The surface covered by the binder was mostly helical, with small aliphatic side chains, glycines and prolines lying among a few polar and charged residues. It belonged to a SnoaL-like domain-containing protein from Actinomycetes, and the binder was a 120-residue nanobody.

Target sequence: MTTPLGQVQAFYTAARSADAVGLAKLLHPGFEAHTAPGMPCGAGGAFHGPDEALGRIWGAVYQEFETVPYPETWQETSDGTFVVTGHYRGTARSTGRAYEAEFVHLWRVADDKLSWLHQYTDTTRWNEALTPIERV

Starting nanobody: QVQLVESGGGMVQPGGSLRLSCAASGFTVNDYWMSWVRRAPGKGPEWVSYIFAGSDIPIYADSVKGRFTISRDNAKNTLYLQMNSLKPEDTALYYCARLGWDGGQFNIYWGQGTQVTVSS

Folding the sequences together gives this model.
């Protein structure tokens, strides 16, 4: 039997293994995502439906970054929102620069699927990694 | 009627190359999320490459990055997987897949698969 928390946990398992189909199977057909507006790669803003979110957020980000969200804390609010905190760790492929960006992910679950995401993250870390280090 | 027919598999020595093809009918390849999936002996499926609907940005599993290239030819309605620098661990049955949500349900349409064998 799946649980709402178990579905949220499964997202991080799929992300760790770069399992895009496993990730897609977790998403509600009405999935809505809101990401930090300062995200690079066009990955900031509001995204409607799982196809748009998969392509514009995770596809776009993964193509430029090799990165994994590492969850560290887990909370559930009284209205059923899951709050996950942690850090993204990885590298920007174009520069080879390593980075670490703190995140907060707010999740909701409907019909045993992830129905809503709101991401907060330190977009300065993301954008800094894309900036080549100037050689002197 | 959605159909996917893979071809181009075979036997090759380590370091060799193959190009897999997936001829699609009943839909336009460019309009859908397409993927290559392999199943090695004794292992579960591994999703090795993707192209999402509305995006030309390909995604690769770490195990094949830099060696495999997914592409499509809209005139031929065909998806390709160029496989270079092949290794014995690439030995698998390779499937073409079309993925997405139809009527509120996530569906996968599969081809029959084509065998790739890499042996020294």
């Amino acid at each position: 039997m799946t649980t709402p928390l178990g579905q949220v946990q499964a997202f991080y398992t799929a992300a760790r293994s770069a399992d895009a189909v496993g990730l897609a199977k977790l998403l509600h057909p009405g999935f809505e995502a809101h990401t930090a507006p300062g995200m690079p790669c066009g990955a900031g803003g509001a995204f409607h439906g799982p196809d748009e979110a998969l392509g514009r957020i995770w596809g776009a980000v993964y193509q430029e970054f090799e990165t994994v969200p590492y969850p560290e804390t887990w909370q559930e609010t009284s209205d059923g929102t899951f709050v996950v905190t942690g850090h993204y760790r990885g590298t920007a492929r174009s520069t080879g620069r390593a980075y670490e960006a703190e995140f907060v992910h707010l999740w909701r679950v409907a019909d045993d699927k992830l129905s809503w995401l709101h991401q907060y993250t330190d977009t300065t870390r993301w954008n800094e990694a894309l900036t080549p280090i100037e050689r002197v | 009627q959605v159909q996917l027919v893979e071809s181009g598999g075979g036997m090759v020595q380590p370091g060799g190359s193959l190009r897999l093809s997936c001829a699609a009918s009943g839909f336009t390849v460019n309009d859908y999320w397409m993927s290559w999936v392999r199943r090695a002996p004794g292992k579960g499926p591994e999703w090795v490459s993707y192209i999402f609907a509305g995006s030309d940005i390909p995604i690769y599993a770490d195990s094949v990055k830099g060696r495999f290239t997914i592409s499509r030819d809209n005139a031929k309605n065909t998806l390709y997987l160029q496989m270079n620098s092949l290794k014995p661990e690439d030995t698998a049955l390779y499937y073409c897949a079309r993925l997405g949500w139809d009527g509120g349900q996530f569906n996968i349409y599969w081809g029959q698969g084509t065998q790739v064998t890499v042996s020294s």

Every structure and binding effect described here was computed, and none was measured in an experiment. Residues are numbered sequentially along each chain, not by an antibody scheme. Each round made one or two swaps in the incumbent, the best nanobody up to that point, and was judged against it.

Round 1 made the swap Trp101→Gln in CDR3, where the tryptophan lay against target Ala24, Pro29, Pro50, Asp51 and Leu54. Predicted binding was weaker. The variant could not be placed reliably on the target, so its contacts were unknown. A flexible, polar amide was probably a poor substitute for a broad ring on this largely nonpolar patch.

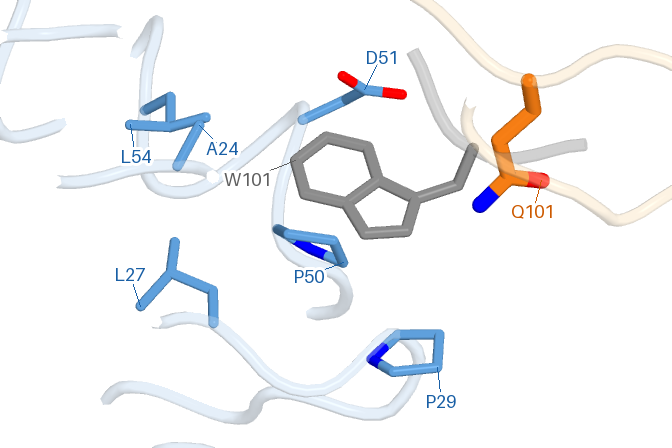
Trp101→Gln overlaid on the incumbent's pose, with the old side chain in gray, the new one in orange and target residues, including Pro29, Pro50 and Leu54, in blue. Each close-up shows one of several predicted models, with close polar atoms joined by dashes; the discussion ignores those that don't recur across predictions.

Round 2 tried Ile59→Gln in CDR2, replacing a side chain that rested on target Gly59 and Tyr62. The variant was predicted to bind worse, and its position was uncertain. The exposed backbone of a glycine and the ring of a tyrosine may suit a hydrocarbon better than an amide that must shed water.

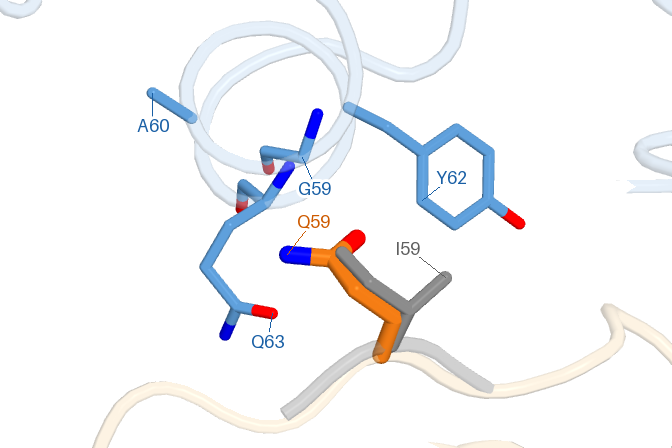
Ile59→Gln overlaid on the incumbent's pose, near target Gly59, Ala60, Tyr62 and Gln63.

Round 3 combined Phe52→Ile with Trp101→Glu. Phe52, in CDR2, covered target Leu54, Gly55 and Gly59, while Trp101 occupied the patch around target Pro29 and Pro50. The predicted effect was negative, and no dependable complex emerged. The loss of either ring could have contributed, as could a new negative charge near target Asp51.

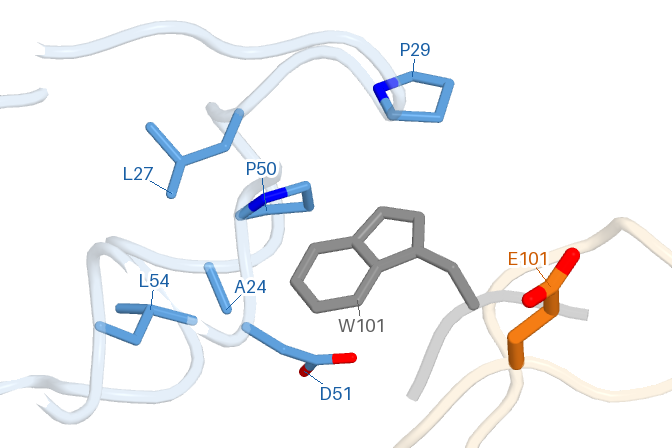
Trp101→Glu overlaid on the incumbent's pose, near target Pro29, Pro50 and Asp51.

In round 4, Tyr50→Asn replaced a CDR2 residue that touched target Ala20. This variant was expected to be a weaker binder. Its placement was unresolved, but asparagine may have been too short and polar to cover the alanine's methyl group.

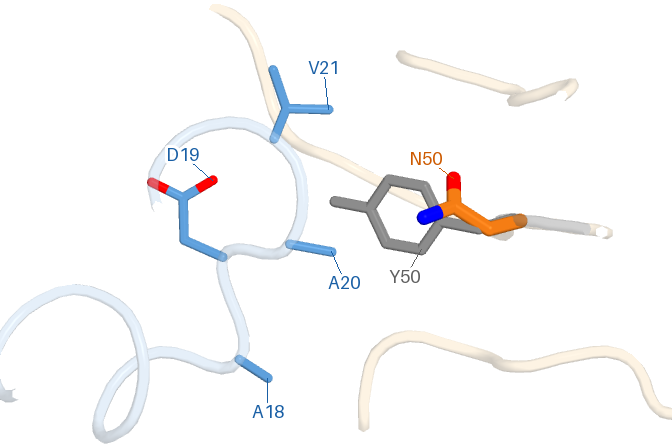
Tyr50→Asn overlaid on the incumbent's pose, beside target Ala18, Asp19, Ala20 and Val21.

Round 5 made Trp33→Tyr in CDR1, where the tryptophan spanned target Ala20, Val21, Ala24 and Leu54. Predicted binding was weaker, with no trustworthy geometry to inspect. Tyrosine kept the position aromatic, but its smaller ring probably bridged these separate stretches of helix less well.

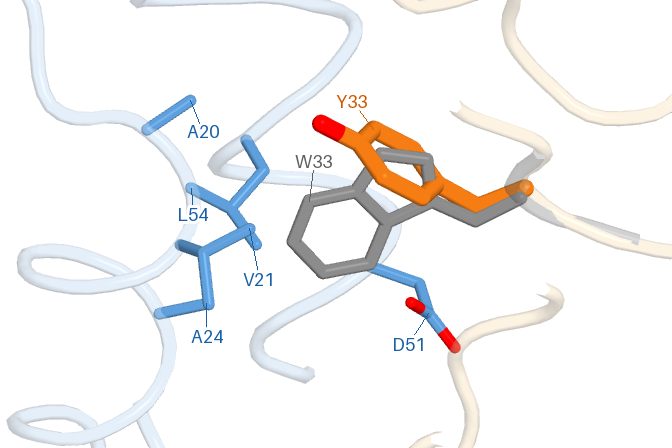
Trp33→Tyr overlaid on the incumbent's pose, near target Ala20, Val21, Ala24 and Leu54.

Round 6 tested Phe106→Ile at a CDR3 position that leaned on target Ala24 and Lys25. The predicted effect was negative, and the new contacts could not be assigned. A flat ring can lie along the hydrocarbon part of a lysine, which a shorter, branched side chain may have failed to do.

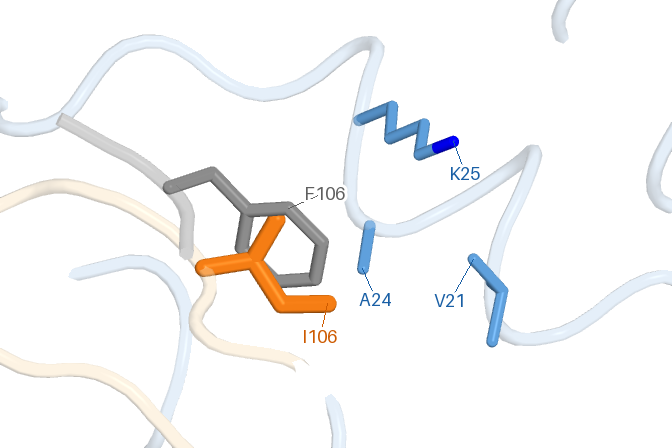
Phe106→Ile with target Val21, Ala24 and Lys25.

Round 7 paired Tyr50→Phe with Phe52→Val, changing the CDR2 residues over target Ala20 and over target Leu54, Gly55 and Gly59, respectively. The variant was predicted to bind worse and had no well-defined position. The cost may have come from the missing hydroxyl, the missing ring or both.

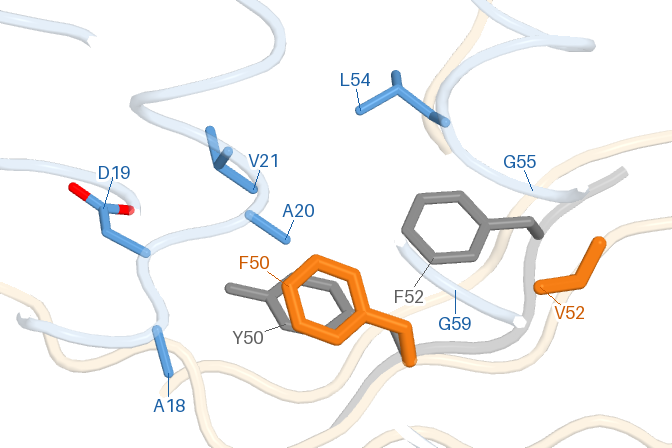
Tyr50→Phe and Phe52→Val overlaid on the incumbent's pose, near target Ala20, Leu54, Gly55 and Gly59.

In round 8, Phe106→Trp enlarged the ring that met target Ala24 and Lys25. Predicted binding was weaker, and the complex was too uncertain to interpret. Since isoleucine had also fared worse here, the site appeared to favor the size and shape of phenylalanine over nonpolar bulk in general.

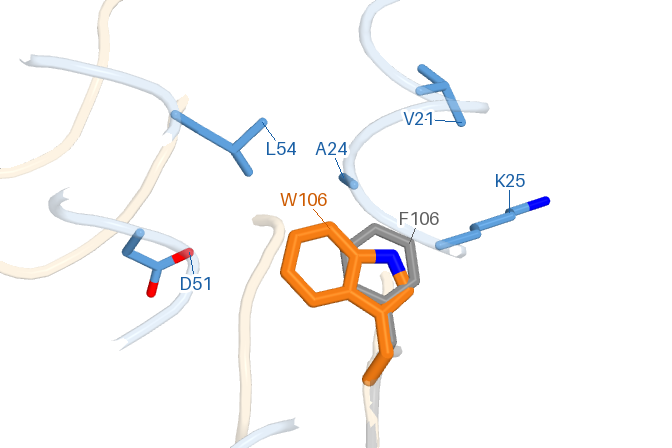
Phe106→Trp with target Val21, Ala24, Lys25, Asp51 and Leu54.

Round 9 made Trp101→Ile and Ile108→Tyr, both in CDR3. Trp101 covered the target's proline patch, whereas Ile108 only grazed target Val21. The result was expected to be a weaker binder, and it could not be positioned with confidence. Loss of the indole was a plausible cause, although a bulkier residue 108 might also have interfered.

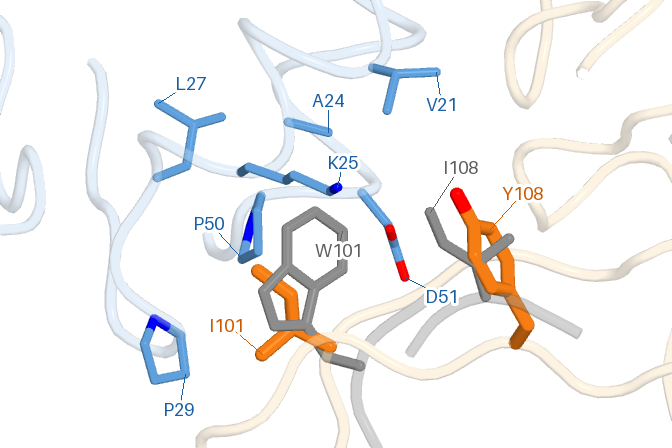
Trp101→Ile and Ile108→Tyr with target residues including Val21, Ala24, Pro29 and Pro50.

Round 10 joined Trp101→Leu, on the same patch, to Gly104→Ile, at a CDR3 position that brushed target Pro29. The predicted effect was negative, and no reliable arrangement was found. Leucine offered less surface than tryptophan, and replacing a glycine may have restricted the loop, but the two effects could not be separated.

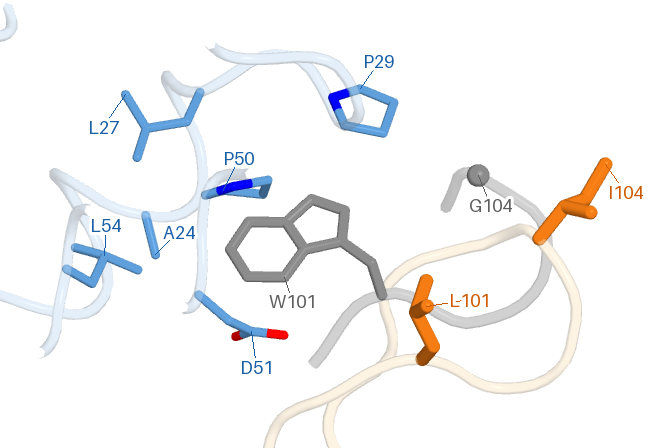
Trp101→Leu and Gly104→Ile overlaid on the incumbent's pose, near target Pro29, Pro50 and Leu54.

Round 11 applied Phe52→Ile alone, exchanging the ring over target Leu54, Gly55 and Gly59. The variant was predicted to bind worse, so this swap was unfavorable even without its partner from round 3. Its contacts were undetermined. Glycines leave a flat face on a helix, which a ring probably covered better than a branched side chain.

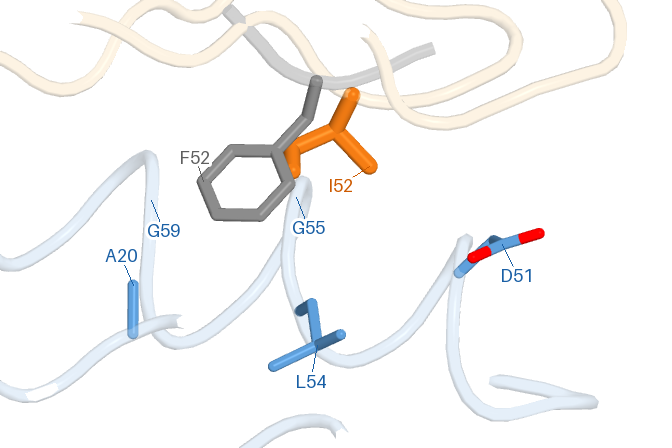
Phe52→Ile with target residues including Leu54, Gly55 and Gly59.

Round 12 introduced Gly54→Asn in CDR2 and Gln105→Asp in CDR3, where neither original residue had a consistent contact with the target. Predicted binding was much stronger, and the variant replaced the starting nanobody as the incumbent, carrying both swaps forward. Neither new residue made a consistent contact either, so the contacts did not explain the gain. An effect on loop shape or overall charge was possible, and neither swap could be credited alone.

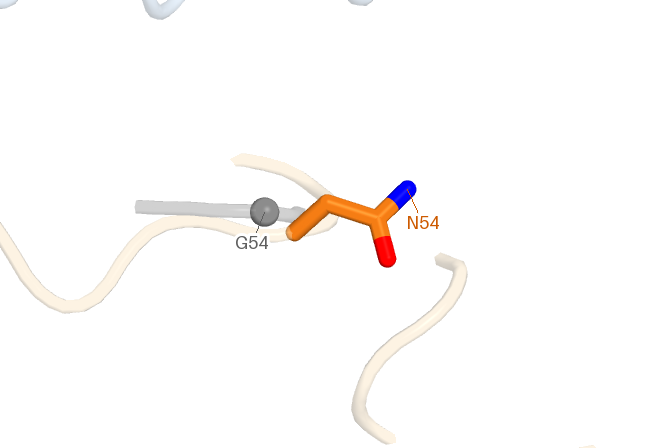
Gly54→Asn in the binder, with no target residue near enough to be drawn.

Round 13 made Trp101→Gly. In the incumbent, the tryptophan touched target Ala24, Pro29, Pro50, Asp51 and Leu54 and hydrogen-bonded to the backbone of target Leu27. The variant was expected to be a far weaker binder. Gly101 had no lasting contact, and the nanobody sat differently on the target, suggesting that the indole had helped to fix its orientation.

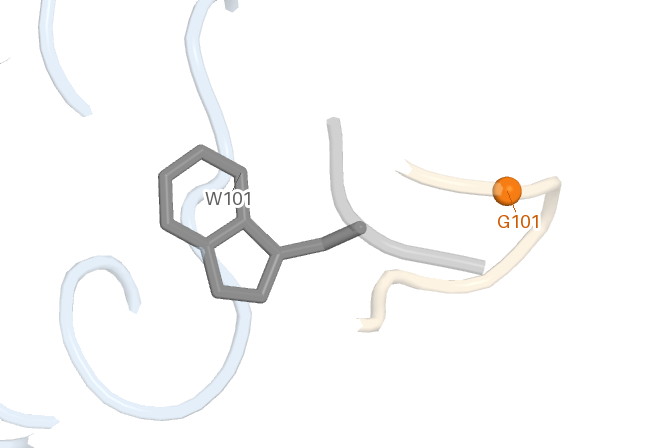
Trp101→Gly with the incumbent overlaid on the variant's pose and no target residue near enough to be drawn.

In round 14, Pro58→Ala changed a CDR2 residue that had no regular contact with the target. The predicted effect was large and positive, and the swap joined Asn54 and Asp105 in a new incumbent. The backbone of Ala58 formed a hydrogen bond with target Gln63. Binder Ile57 lost its contact with that glutamine, while binder Phe106 gained one with target Val21. Proline lacks an amide hydrogen and constrains the chain, so its removal probably let the backbone present a suitable partner to the glutamine.

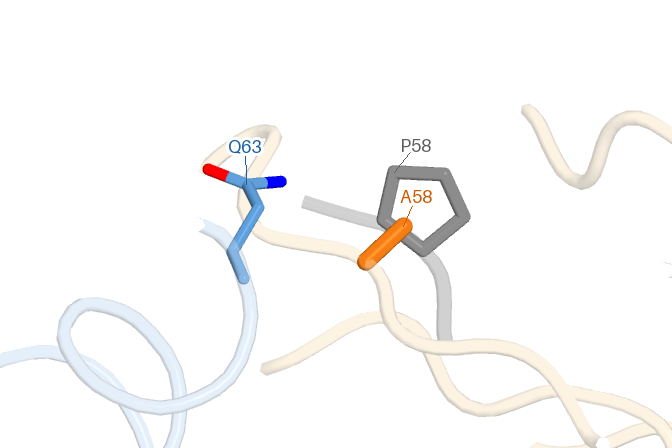
Pro58→Ala with target Gln63.

Round 15 tested Trp101→Ile alone, at the position covering target Ala24, Pro29, Pro50, Asp51 and Leu54. The variant was predicted to bind much worse. Isoleucine still touched the prolines but no longer reached the alanine, aspartate or leucine. Nonpolar character apparently did not suffice without the breadth of the indole, a reading consistent with the other replacements at this position.

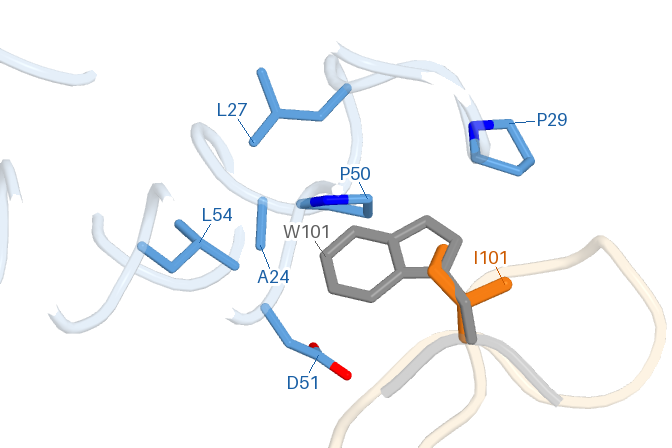
Trp101→Ile with target Ala24, Leu27, Pro29, Pro50, Asp51 and Leu54.

Round 16 combined Trp33→Ile with Phe52→Tyr. The tryptophan lay across target Ala20, Val21, Ala24 and Leu54, and the phenylalanine across target Leu54, Gly55 and Gly59. Predicted binding was far weaker. Ile33 retained only target Leu54, and binder Phe106 lost target Val21, whereas Tyr52 kept the contacts of the old ring. This pointed toward lost packing at position 33, although a penalty for the added hydroxyl could not be excluded.

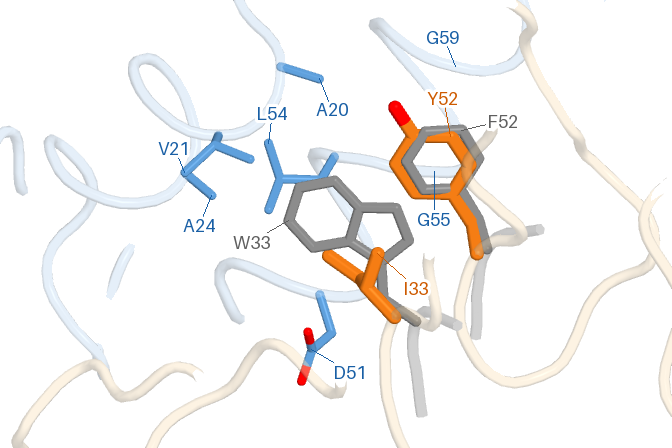
Trp33→Ile and Phe52→Tyr with target residues including Ala20, Val21, Leu54 and Gly55.

Round 17 made Gly100→Tyr and Phe106→Arg in CDR3. The glycine had no persistent contact, while the phenylalanine rested on target Val21, Ala24 and Lys25. The predicted effect was strongly negative, and the variant's placement was unreliable. Arginine may have brought a positive charge onto nonpolar surface beside the target lysine, or tyrosine may have crowded the loop.

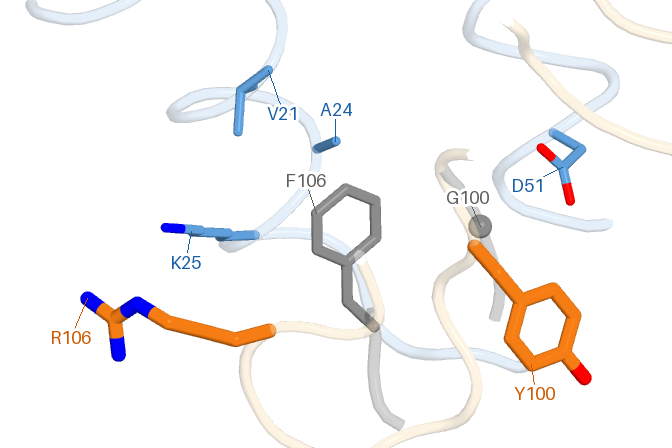
Gly100→Tyr and Phe106→Arg overlaid on the incumbent's pose, near target Val21, Ala24, Lys25 and Asp51.

The best design overall was the incumbent from round 14, which carried Gly54→Asn, Pro58→Ala and Gln105→Asp. It was predicted to bind much better than the starting nanobody, and its interface was modelled with confidence.

Final nanobody: QVQLVESGGGMVQPGGSLRLSCAASGFTVNDYWMSWVRRAPGKGPEWVSYIFANSDIAIYADSVKGRFTISRDNAKNTLYLQMNSLKPEDTALYYCARLGWDGGDFNIYWGQGTQVTVSS

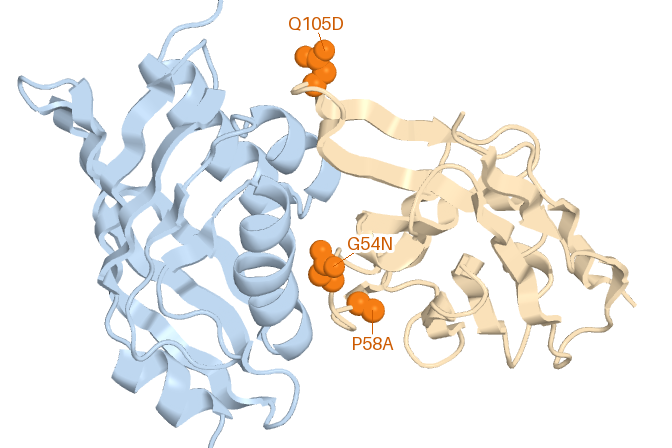
The whole final complex, with the target in pale blue, the binder in pale orange and the side chains that differ from the start as orange spheres.

Taken together, the predictions favored broad aromatic side chains over this target's small, nonpolar residues. The interface was carried by binder Trp101 on the patch around target Pro29 and Pro50, Trp33 between target Ala20 and Leu54, Phe52 over target Gly55 and Gly59, and Phe106 against target Val21, Ala24 and Lys25. Binder Tyr50, on target Ala20 and Val21, and binder Ile59, on target Tyr62 and Gln63, were each preferred to an amide side chain. Framework Trp47 also touched target Val21, and framework Lys65 remained near the like charge of target Arg93, but neither was varied.

Around that core, the predictions favored alanine over proline at binder position 58, where the backbone could bond to target Gln63, and they favored binder Asn54 and Asp105 as a pair, for reasons the contacts did not reveal. They weighed against shrinking the binder's aromatic residues, exchanging them for aliphatic or charged ones, and enlarging Phe106 to tryptophan.